The surface this binder covers is a stretch of helix and loop on a transcriptional regulator from Gammaproteobacteria, together with a neighbouring strand region. It mixes charged and polar side chains with small hydrophobic patches.

Target: MKARIGIMSNALVQKYMLAIASGKYHREADEPKIWFVSINALGQILNPENIALLRLMTKHQPETISELAALSNRQLSNLSVTLQTLNGHGFVELIKTGRKVKPKALYTDFEIIVDSAFEARINAA

Starting antibody Fv: VH: QVQLVQSGAEVKKPGASVKVSCKASGYTYTIDFSHWVRQAPGQGLEWMGRILPRFGFTKYAPRLQDRVTMTRDTSTSTVYMELSSLRSEDTAVYYCARDDDDDDDDTISLAYWGQGTTVTVSS VL: DVVMTQSPLSLPVTLGQPASISCKSSQSLLNPNGNNVLNWFQQRPGQSPRRLIYKASTRDSGVPDRFSGSGSGTDFTLKISRVEAEDVGVYYCMQSLEYPWTFGQGTRLEIK

Predicted starting complex, target first:
């Protein structure tokens, strides 16, 4: 499944989220669930190396961060930081089983959406 | 072409251990997982676990994890499956299997199968 | 664990007639790429399993086009358009989406 990523100012994203939480706005099925303030901000997180990492997780199904580090030829400490960042943005799930953490990619393909009509709708709410 | 050649048939007593080998030949990438699947007489297929031969990382089926050990020798392109504390229920044909090395998708499967190794556990 | 349920478990078929085997999973087999991680294997008498289909519908190299796979999510079907004598054996579905990997019980195809 493709991730639908919205580009919208932080103020509008906060307004959007508040409207959903308060019941004033009901999310449509195709609306983005992941939001960034800019394309530059998105690019810091979804760079080519991190997209390759998501695809590697999907294909090889590593059971631990150590396995993923070996498969991706990354330093374990740097990988852990990257995975926390990707998890915080909703691209990766970190599944605890005892003392081990399984990294799971939620997406490998992406649609980037900038929708001025949607922004206007949220701003008017 | 990848070929998987397994060691010969084994007859064991209950309580013993068995170690089955699987040698890969042809061109392979060491990052692909090697899997073991067994089949009791007249029964279906059961996945036992897998090993990443380059690094030695393993994952075992929960039903077997206390008795199964998978190892490898990268210099000979061989993986091993050892099953300890054998019972009569462990009588089966044991297969090694691997996915192919073609970059055709973002999924893995079992494209190549060894010929099978019959292990008989009897008193 | 993902439970894989095949039906029928025994399938007698007249030569030249179609055959259809159902496989149902206890949870969706869609991965993040939108691929169904569902495999079909054939095991002829006395032989190792042979992969027929992967990704639910992609035929493996050398598999005759009378074999086809379909379905998505939790419901999958293997079809043989015209059964030949060489098709006798047991057919298994398997999910390879998450560990432990699990097989269906098998469907024994026999000629009437």
């Amino acid at each position: 499944m493709k991730a639908r990523i919205g580009i919208m100012s932080n103020a509008l994203v906060q307004k959007y989220m508040l409207a959903i939480a308060s019941g004033k706005y009901h999310r449509e099925a195709d609306e983005p669930k992941i939001w960034f303030v800019s394309i530059n901000a998105l690019g810091q997180i979804l760079n080519p190396e991190n997209i390759a990492l998501l695809r590697l997780m999907t294909k090889h199904q590593p059971e631990t961060i150590s396995e993923l580090a070996a498969l991706s030829n990354r330093q374990l400490s740097n990988l852990s930081v990257t995975l926390q960042t990707l998890n915080g943005h909703g691209f990766v799930e970190l599944i605890k089983t005892g003392r081990k953490v399984k990294p799971k990619a939620l997406y490998t393909d992406f649609e980037i959406i900038v929708d001025s009509a949607f922004e206007a709708r949220i701003n008017a709410a | 072409q990848v070929q998987l050649v397994q060691s010969g048939a084994e007859v064991k007593k209950p309580g013993a251990s068995v170690k089955v080998s699987c040698k890969a030949s042809g061109y392979t990438y060491t990052i692909d997982f090697s899997h073991w699947v067994r089949q009791a007489p007249g029964q279906g297929l059961e996945w036992m676990g897998r090993i990443l031969p380059r690094f030695g990382f393993t994952k075992y089926a929960p039903r077997l994890q206390d008795r199964v050990t998978m190892t490898r020798d990268t210099s000979t392109s061989t993986v091993y499956m050892e099953l300890s504390s054998l019972r009569s229920e462990d009588t089966a044909v044991y297969y090694c299997a691997r996915d192919d090395d073609d970059d055709d998708d973002d999924t893995i499967s079992l494209a190549y199968w060894g010929q099978g190794t019959t292990v008989t556990v009897s008193s | 664990d993902v439970v894989m349920t095949q039906s029928p478990l025994s399938l007698p078929v007249t030569l030249g007639q179609p055959a259809s085997i159902s496989c149902k999973s206890s949870q969706s087999l869609l991965n993040p790429n939108g691929n169904n991680v569902l495999n079909w294997f054939q095991q002829r008498p006395g032989q190792s399993p042979r992969r027929l289909i992967y990704k639910a519908s992609t035929r493996d190299s050398g598999v005759p086009d009378r074999f086809s796979g379909s379905g998505s999510g939790t419901d999958f079907t293997l079809k043989i358009s015209r059964v030949e004598a060489e098709d006798v054996g047991v057919y298994y579905c398997m999910q390879s989406l998450e560990y432990p990997w699990t097989f269906g019980q098998g469907t024994r195809l026999e000629i009437k």

Numbering is sequential along each chain. Structures and outcomes alike are computed rather than measured, each effect coming from a comparison of scores for predicted interfaces.

Initially, heavy L52, F55 and F57 cover the target helix bearing S66, E67, A70 and L71, while heavy R50 and K59 form salt bridges with target E67 and E63, respectively. Light N31, P32 and N33 lie around target T58 and L106 to T108. Light S96 makes a backbone hydrogen bond with target Q61.

## Mutant 1

Problem: What does heavy F33K + light Y99R do?

Solution: It is inferior by the score, so the starting design remains the current lead. Heavy F33 grazed target H60 and E67, and light Y99 rested against target E63. The mutant cannot be placed reliably. Positive charges might seem suited to these glutamates, but perhaps cannot replace the rings' shape.

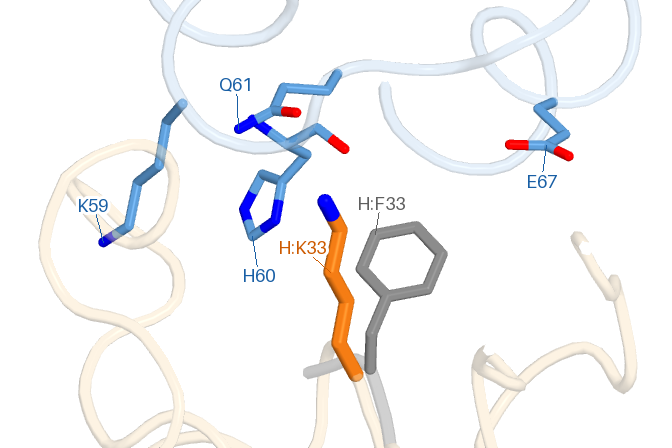
Heavy F33K overlaid on the earlier pose near target H60 and E67, with the old side chain gray, the new orange and the target blue. Throughout, dashed lines are the polar contacts of just the one model drawn; the description keeps to bonds found in a majority of the models.

## Mutant 2

Problem: How does heavy F33Y + heavy I108V fare?

Solution: Superior by the score, it becomes the current lead. Where phenylalanine only brushed target H60 and E67, tyrosine packs against both and hydrogen-bonds to E67. Valine keeps isoleucine's contact with target K59. Backbone hydrogen bonds appear from heavy D105 to target K59 and light L97 to target Q61, while light Y99 loses its packing. The added hydroxyl plausibly helps, but neither mutation is tested alone.

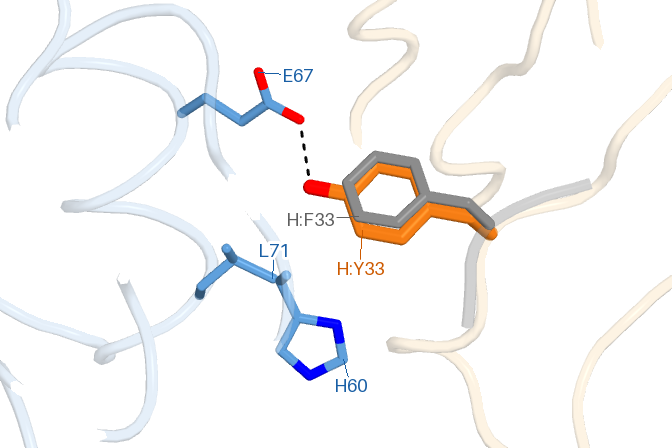
Heavy F33Y beside target H60, E67 and L71.

## Mutant 3

Problem: What follows from light S96D + light L97I?

Solution: The pair is far inferior by the score and is dropped. Both original residues made backbone hydrogen bonds with target Q61, and no dependable pose remains. Added charge or altered branching may disturb this loop.

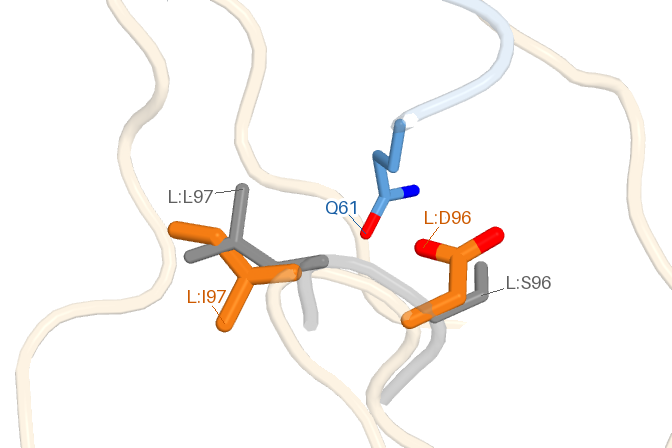
Light S96D + L97I overlaid on the earlier pose beside target Q61.

## Mutant 4

Problem: Where does heavy D101Y + heavy V108A land?

Solution: By the score it is far inferior, and the lead stands. Heavy D101 had no consistent contact, whereas heavy V108 lay against target K59. Alanine may be too short, or tyrosine may reshape the loop, but the mutant's placement is too uncertain to tell.

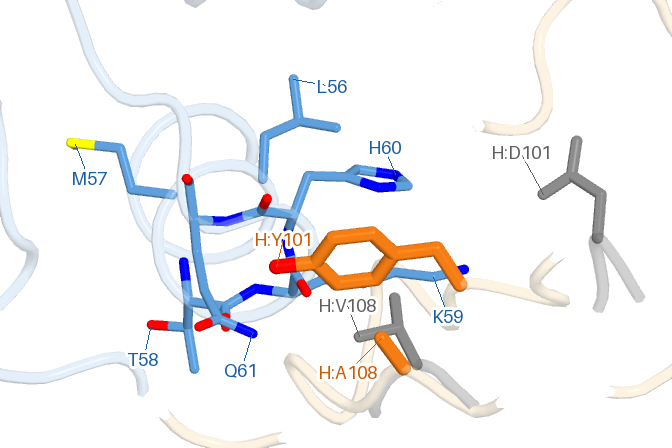
Heavy D101Y + V108A overlaid on the earlier pose near target T58, K59 and H60.

## Mutant 5

Problem: What is the effect of heavy D103E?

Solution: The score is essentially unchanged, and the mutation is set aside. Aspartate had no steady partner, and the longer glutamate merely skims target K59. Heavy I31 gains packing against target L71, without evident benefit.

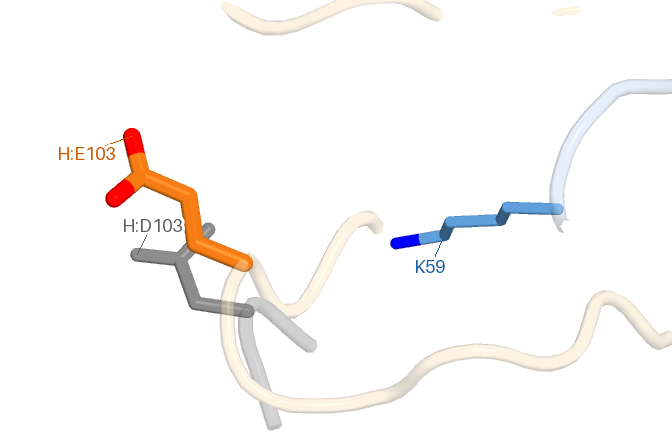
Heavy D103E near target K59.

## Mutant 6

Problem: How does light N33A compare with the current lead?

Solution: It proves superior by the score and is kept. Asparagine packed against target T108 and hydrogen-bonded to it, while alanine only grazes target T58, T108 and D109. Meanwhile light P32 gains packing with target Y107, and heavy I31 with target L71. A smaller residue may let its neighbours settle, outweighing the lost bond.

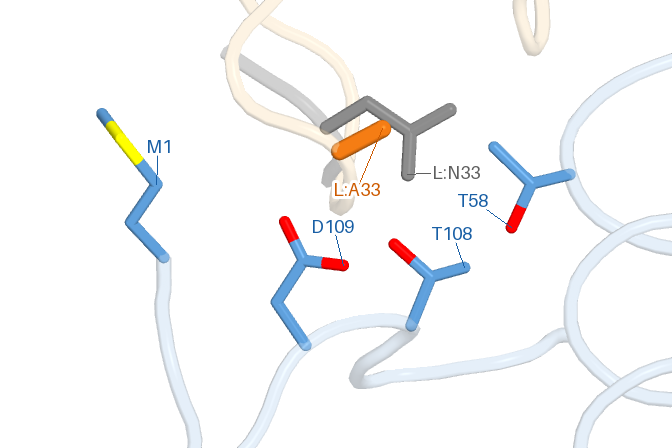
Light N33A among target M1, T58, T108 and D109.

## Mutant 7

Problem: What does light L97I do alone?

Solution: It scores about level with the lead, which stays. Either isomer makes only glancing contact with target Q61. This points to light S96D as the likelier trouble in mutant 3, although the background has since changed.

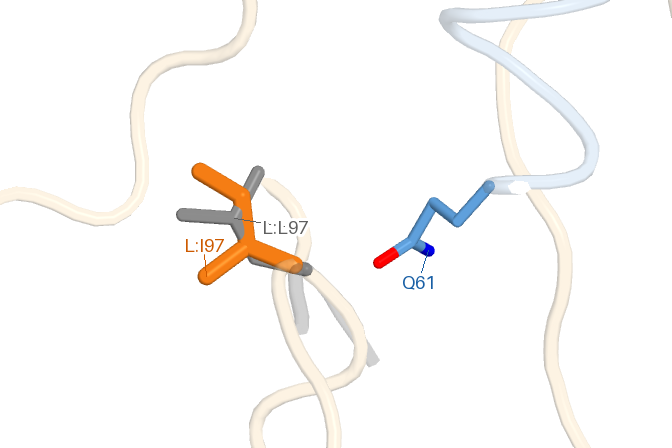
Light L97I beside target Q61.

## Mutant 8

Problem: And heavy I31K + light L97I?

Solution: The score hardly moves, so neither is retained. Lysine gives up heavy I31's packing against target L71, and light position 97 still skims target Q61. That hydrophobic contact with L71 appears dispensable.

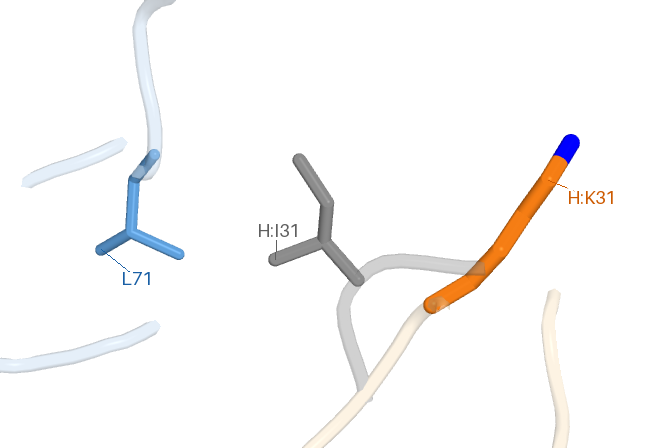
Heavy I31K near target L71.

## Mutant 9

Problem: What happens with heavy F57K?

Solution: This mutant is far inferior by the score and is discarded. Phenylalanine lay across target S66, E67 and A70; with lysine, the model finds no convincing arrangement. The helix apparently favors a broad ring over a flexible charge, despite the nearby glutamate.

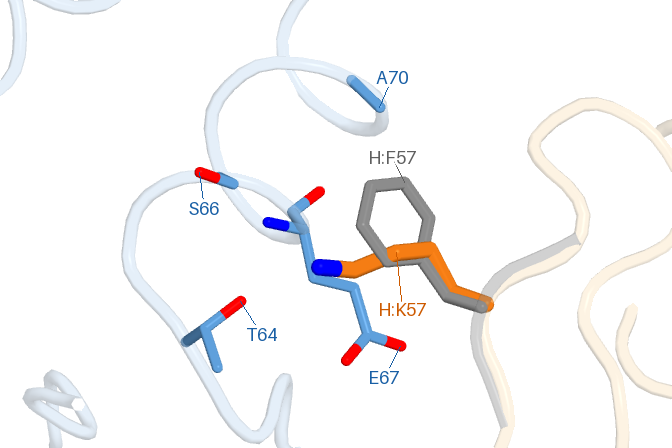
Heavy F57K overlaid on the earlier pose against target S66, E67 and A70.

## Mutant 10

Problem: How does heavy I31K + heavy D102N turn out?

Solution: It roughly ties the current lead and is not adopted. Heavy position 31 goes from packing against target L71 to brushing it, and heavy position 102 has no lasting contact before or after.

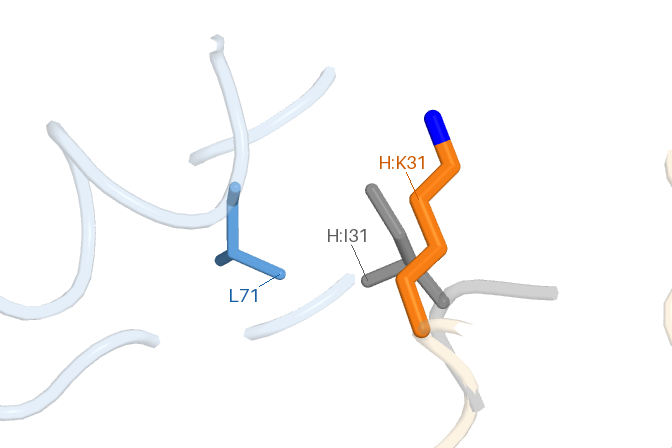
Heavy I31K beside target L71.

## Mutant 11

Problem: What comes of heavy D103Q + light A33N?

Solution: The result is inferior by the score, leaving the lead in place. Heavy position 103 grazes target K59 either way. Light N33 recovers its packing and hydrogen bond with target T108, but light P32 loses target L106 and Y107, and light S96 loses its bond to target Q61. As mutant 6 suggested, asparagine here seems to cost its neighbours their fit.

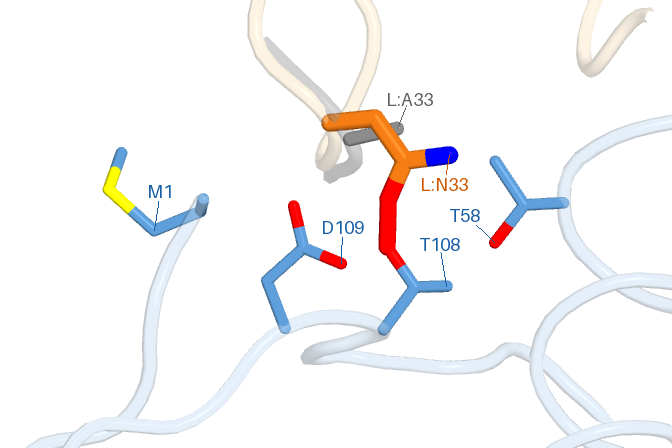
Light A33N among target M1, T58, T108 and D109.

## Mutant 12

Problem: Where does heavy F55L + light A33L stand?

Solution: Far inferior by the score, it goes no further. Heavy F55 covered target A70, and light A33 sat loosely by target T58, T108 and D109. With no trustworthy pose, the lost ring and crowding by light L33 are both possible causes.

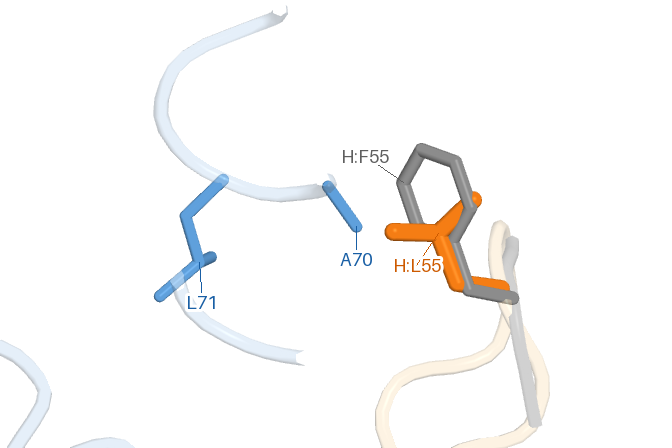
Heavy F55L overlaid on the earlier pose near target A70 and L71.

## Mutant 13

Problem: What does heavy D99T + heavy D102N yield?

Solution: A design superior by the score, which takes over as the current lead. Neither aspartate had a steady target contact. Heavy T99 still has none, but heavy N102 makes a backbone hydrogen bond with target K59. Reducing charge in this very acidic loop may change its conformation. D102N formed no such bond in mutant 10, so its effect may depend on its companion.

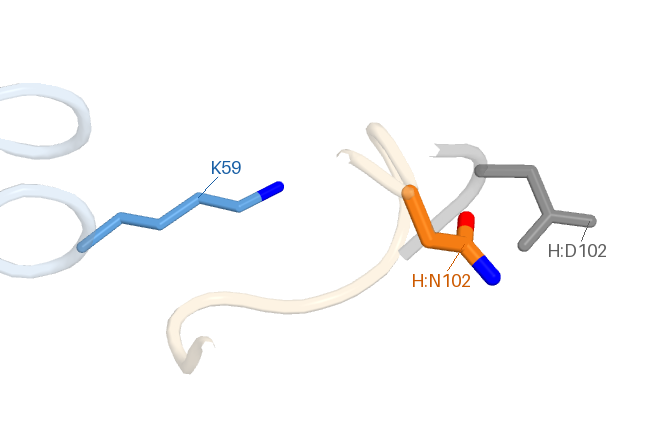
Heavy D102N beside target K59.

## Mutant 14

Problem: How does light P32V + light A33E perform?

Solution: By the score it is far inferior, and both are rejected. Valine keeps proline's backbone bond with target M1 and its contact with target T58, but loses target L106 and Y107. Glutamate presses against target T58 and T108, which alanine only brushed. Heavy F57 also loses target A70, and light E98 a backbone bond to target Q61, suggesting a shift across the interface.

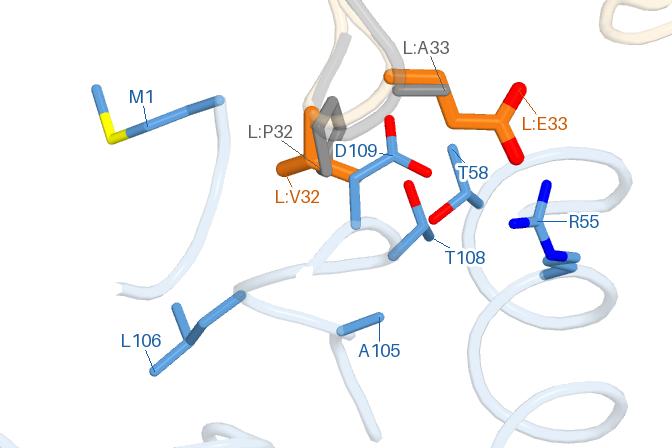
Light P32V + A33E near target M1, T58, L106 and T108.

## Mutant 15

Problem: What about heavy D103E + light V37L?

Solution: The pair is superior by the score and is carried forward. Heavy position 103 loses its faint touch on target K59, light position 37 has no steady contact in either form, and light E98 loses its backbone bond to target Q61. The contacts do not explain the gain.

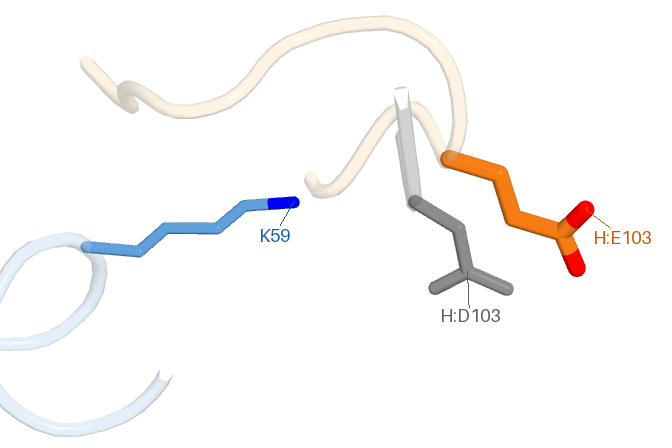
Heavy D103E shown with target K59.

## The resulting design

Mutant 15 is the overall best, far superior to the start by the score. It carries heavy F33Y + D99T + D102N + D103E + I108V and light N33A + V37L, and its interface is predicted with confidence.

Final Fv: VH: QVQLVQSGAEVKKPGASVKVSCKASGYTYTIDYSHWVRQAPGQGLEWMGRILPRFGFTKYAPRLQDRVTMTRDTSTSTVYMELSSLRSEDTAVYYCARTDDNEDDDTVSLAYWGQGTTVTVSS VL: DVVMTQSPLSLPVTLGQPASISCKSSQSLLNPAGNNLLNWFQQRPGQSPRRLIYKASTRDSGVPDRFSGSGSGTDFTLKISRVEAEDVGVYYCMQSLEYPWTFGQGTRLEIK

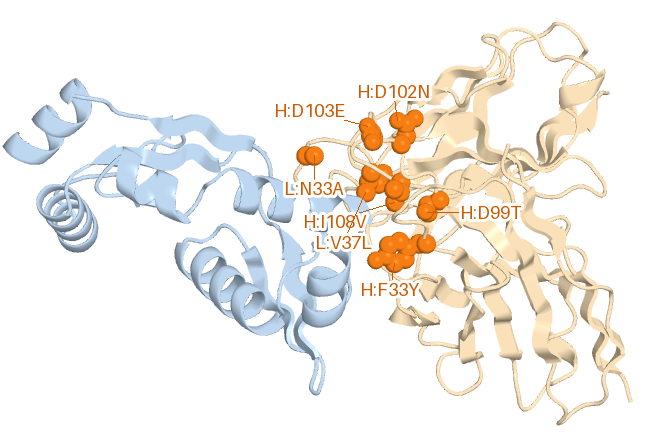
The final complex, with the target pale blue, the binder pale orange and side chains that differ from the start as orange spheres.

## What this target wants

On the target helix from S66 to L71, the predictions favor aromatic cover, most clearly heavy F57, alongside heavy F55 and the aliphatic L52. Heavy Y33 and R50 supply polar partners for target E67, and heavy K59 pairs with target E63. Target K59 is held by a salt bridge from heavy D101, backbone bonds from heavy N102 and D105, and packing from heavy V108.

In the light chain, they favor P32 against target T58, L106 and Y107, a small residue at light position 33, and light S96 beside target Q61. Heavy positions 31 and 103 and light position 97 tolerate some change. The predictions argue against trading interface rings for positive charges, enlarging light A33 and, probably, placing an acid at light position 96.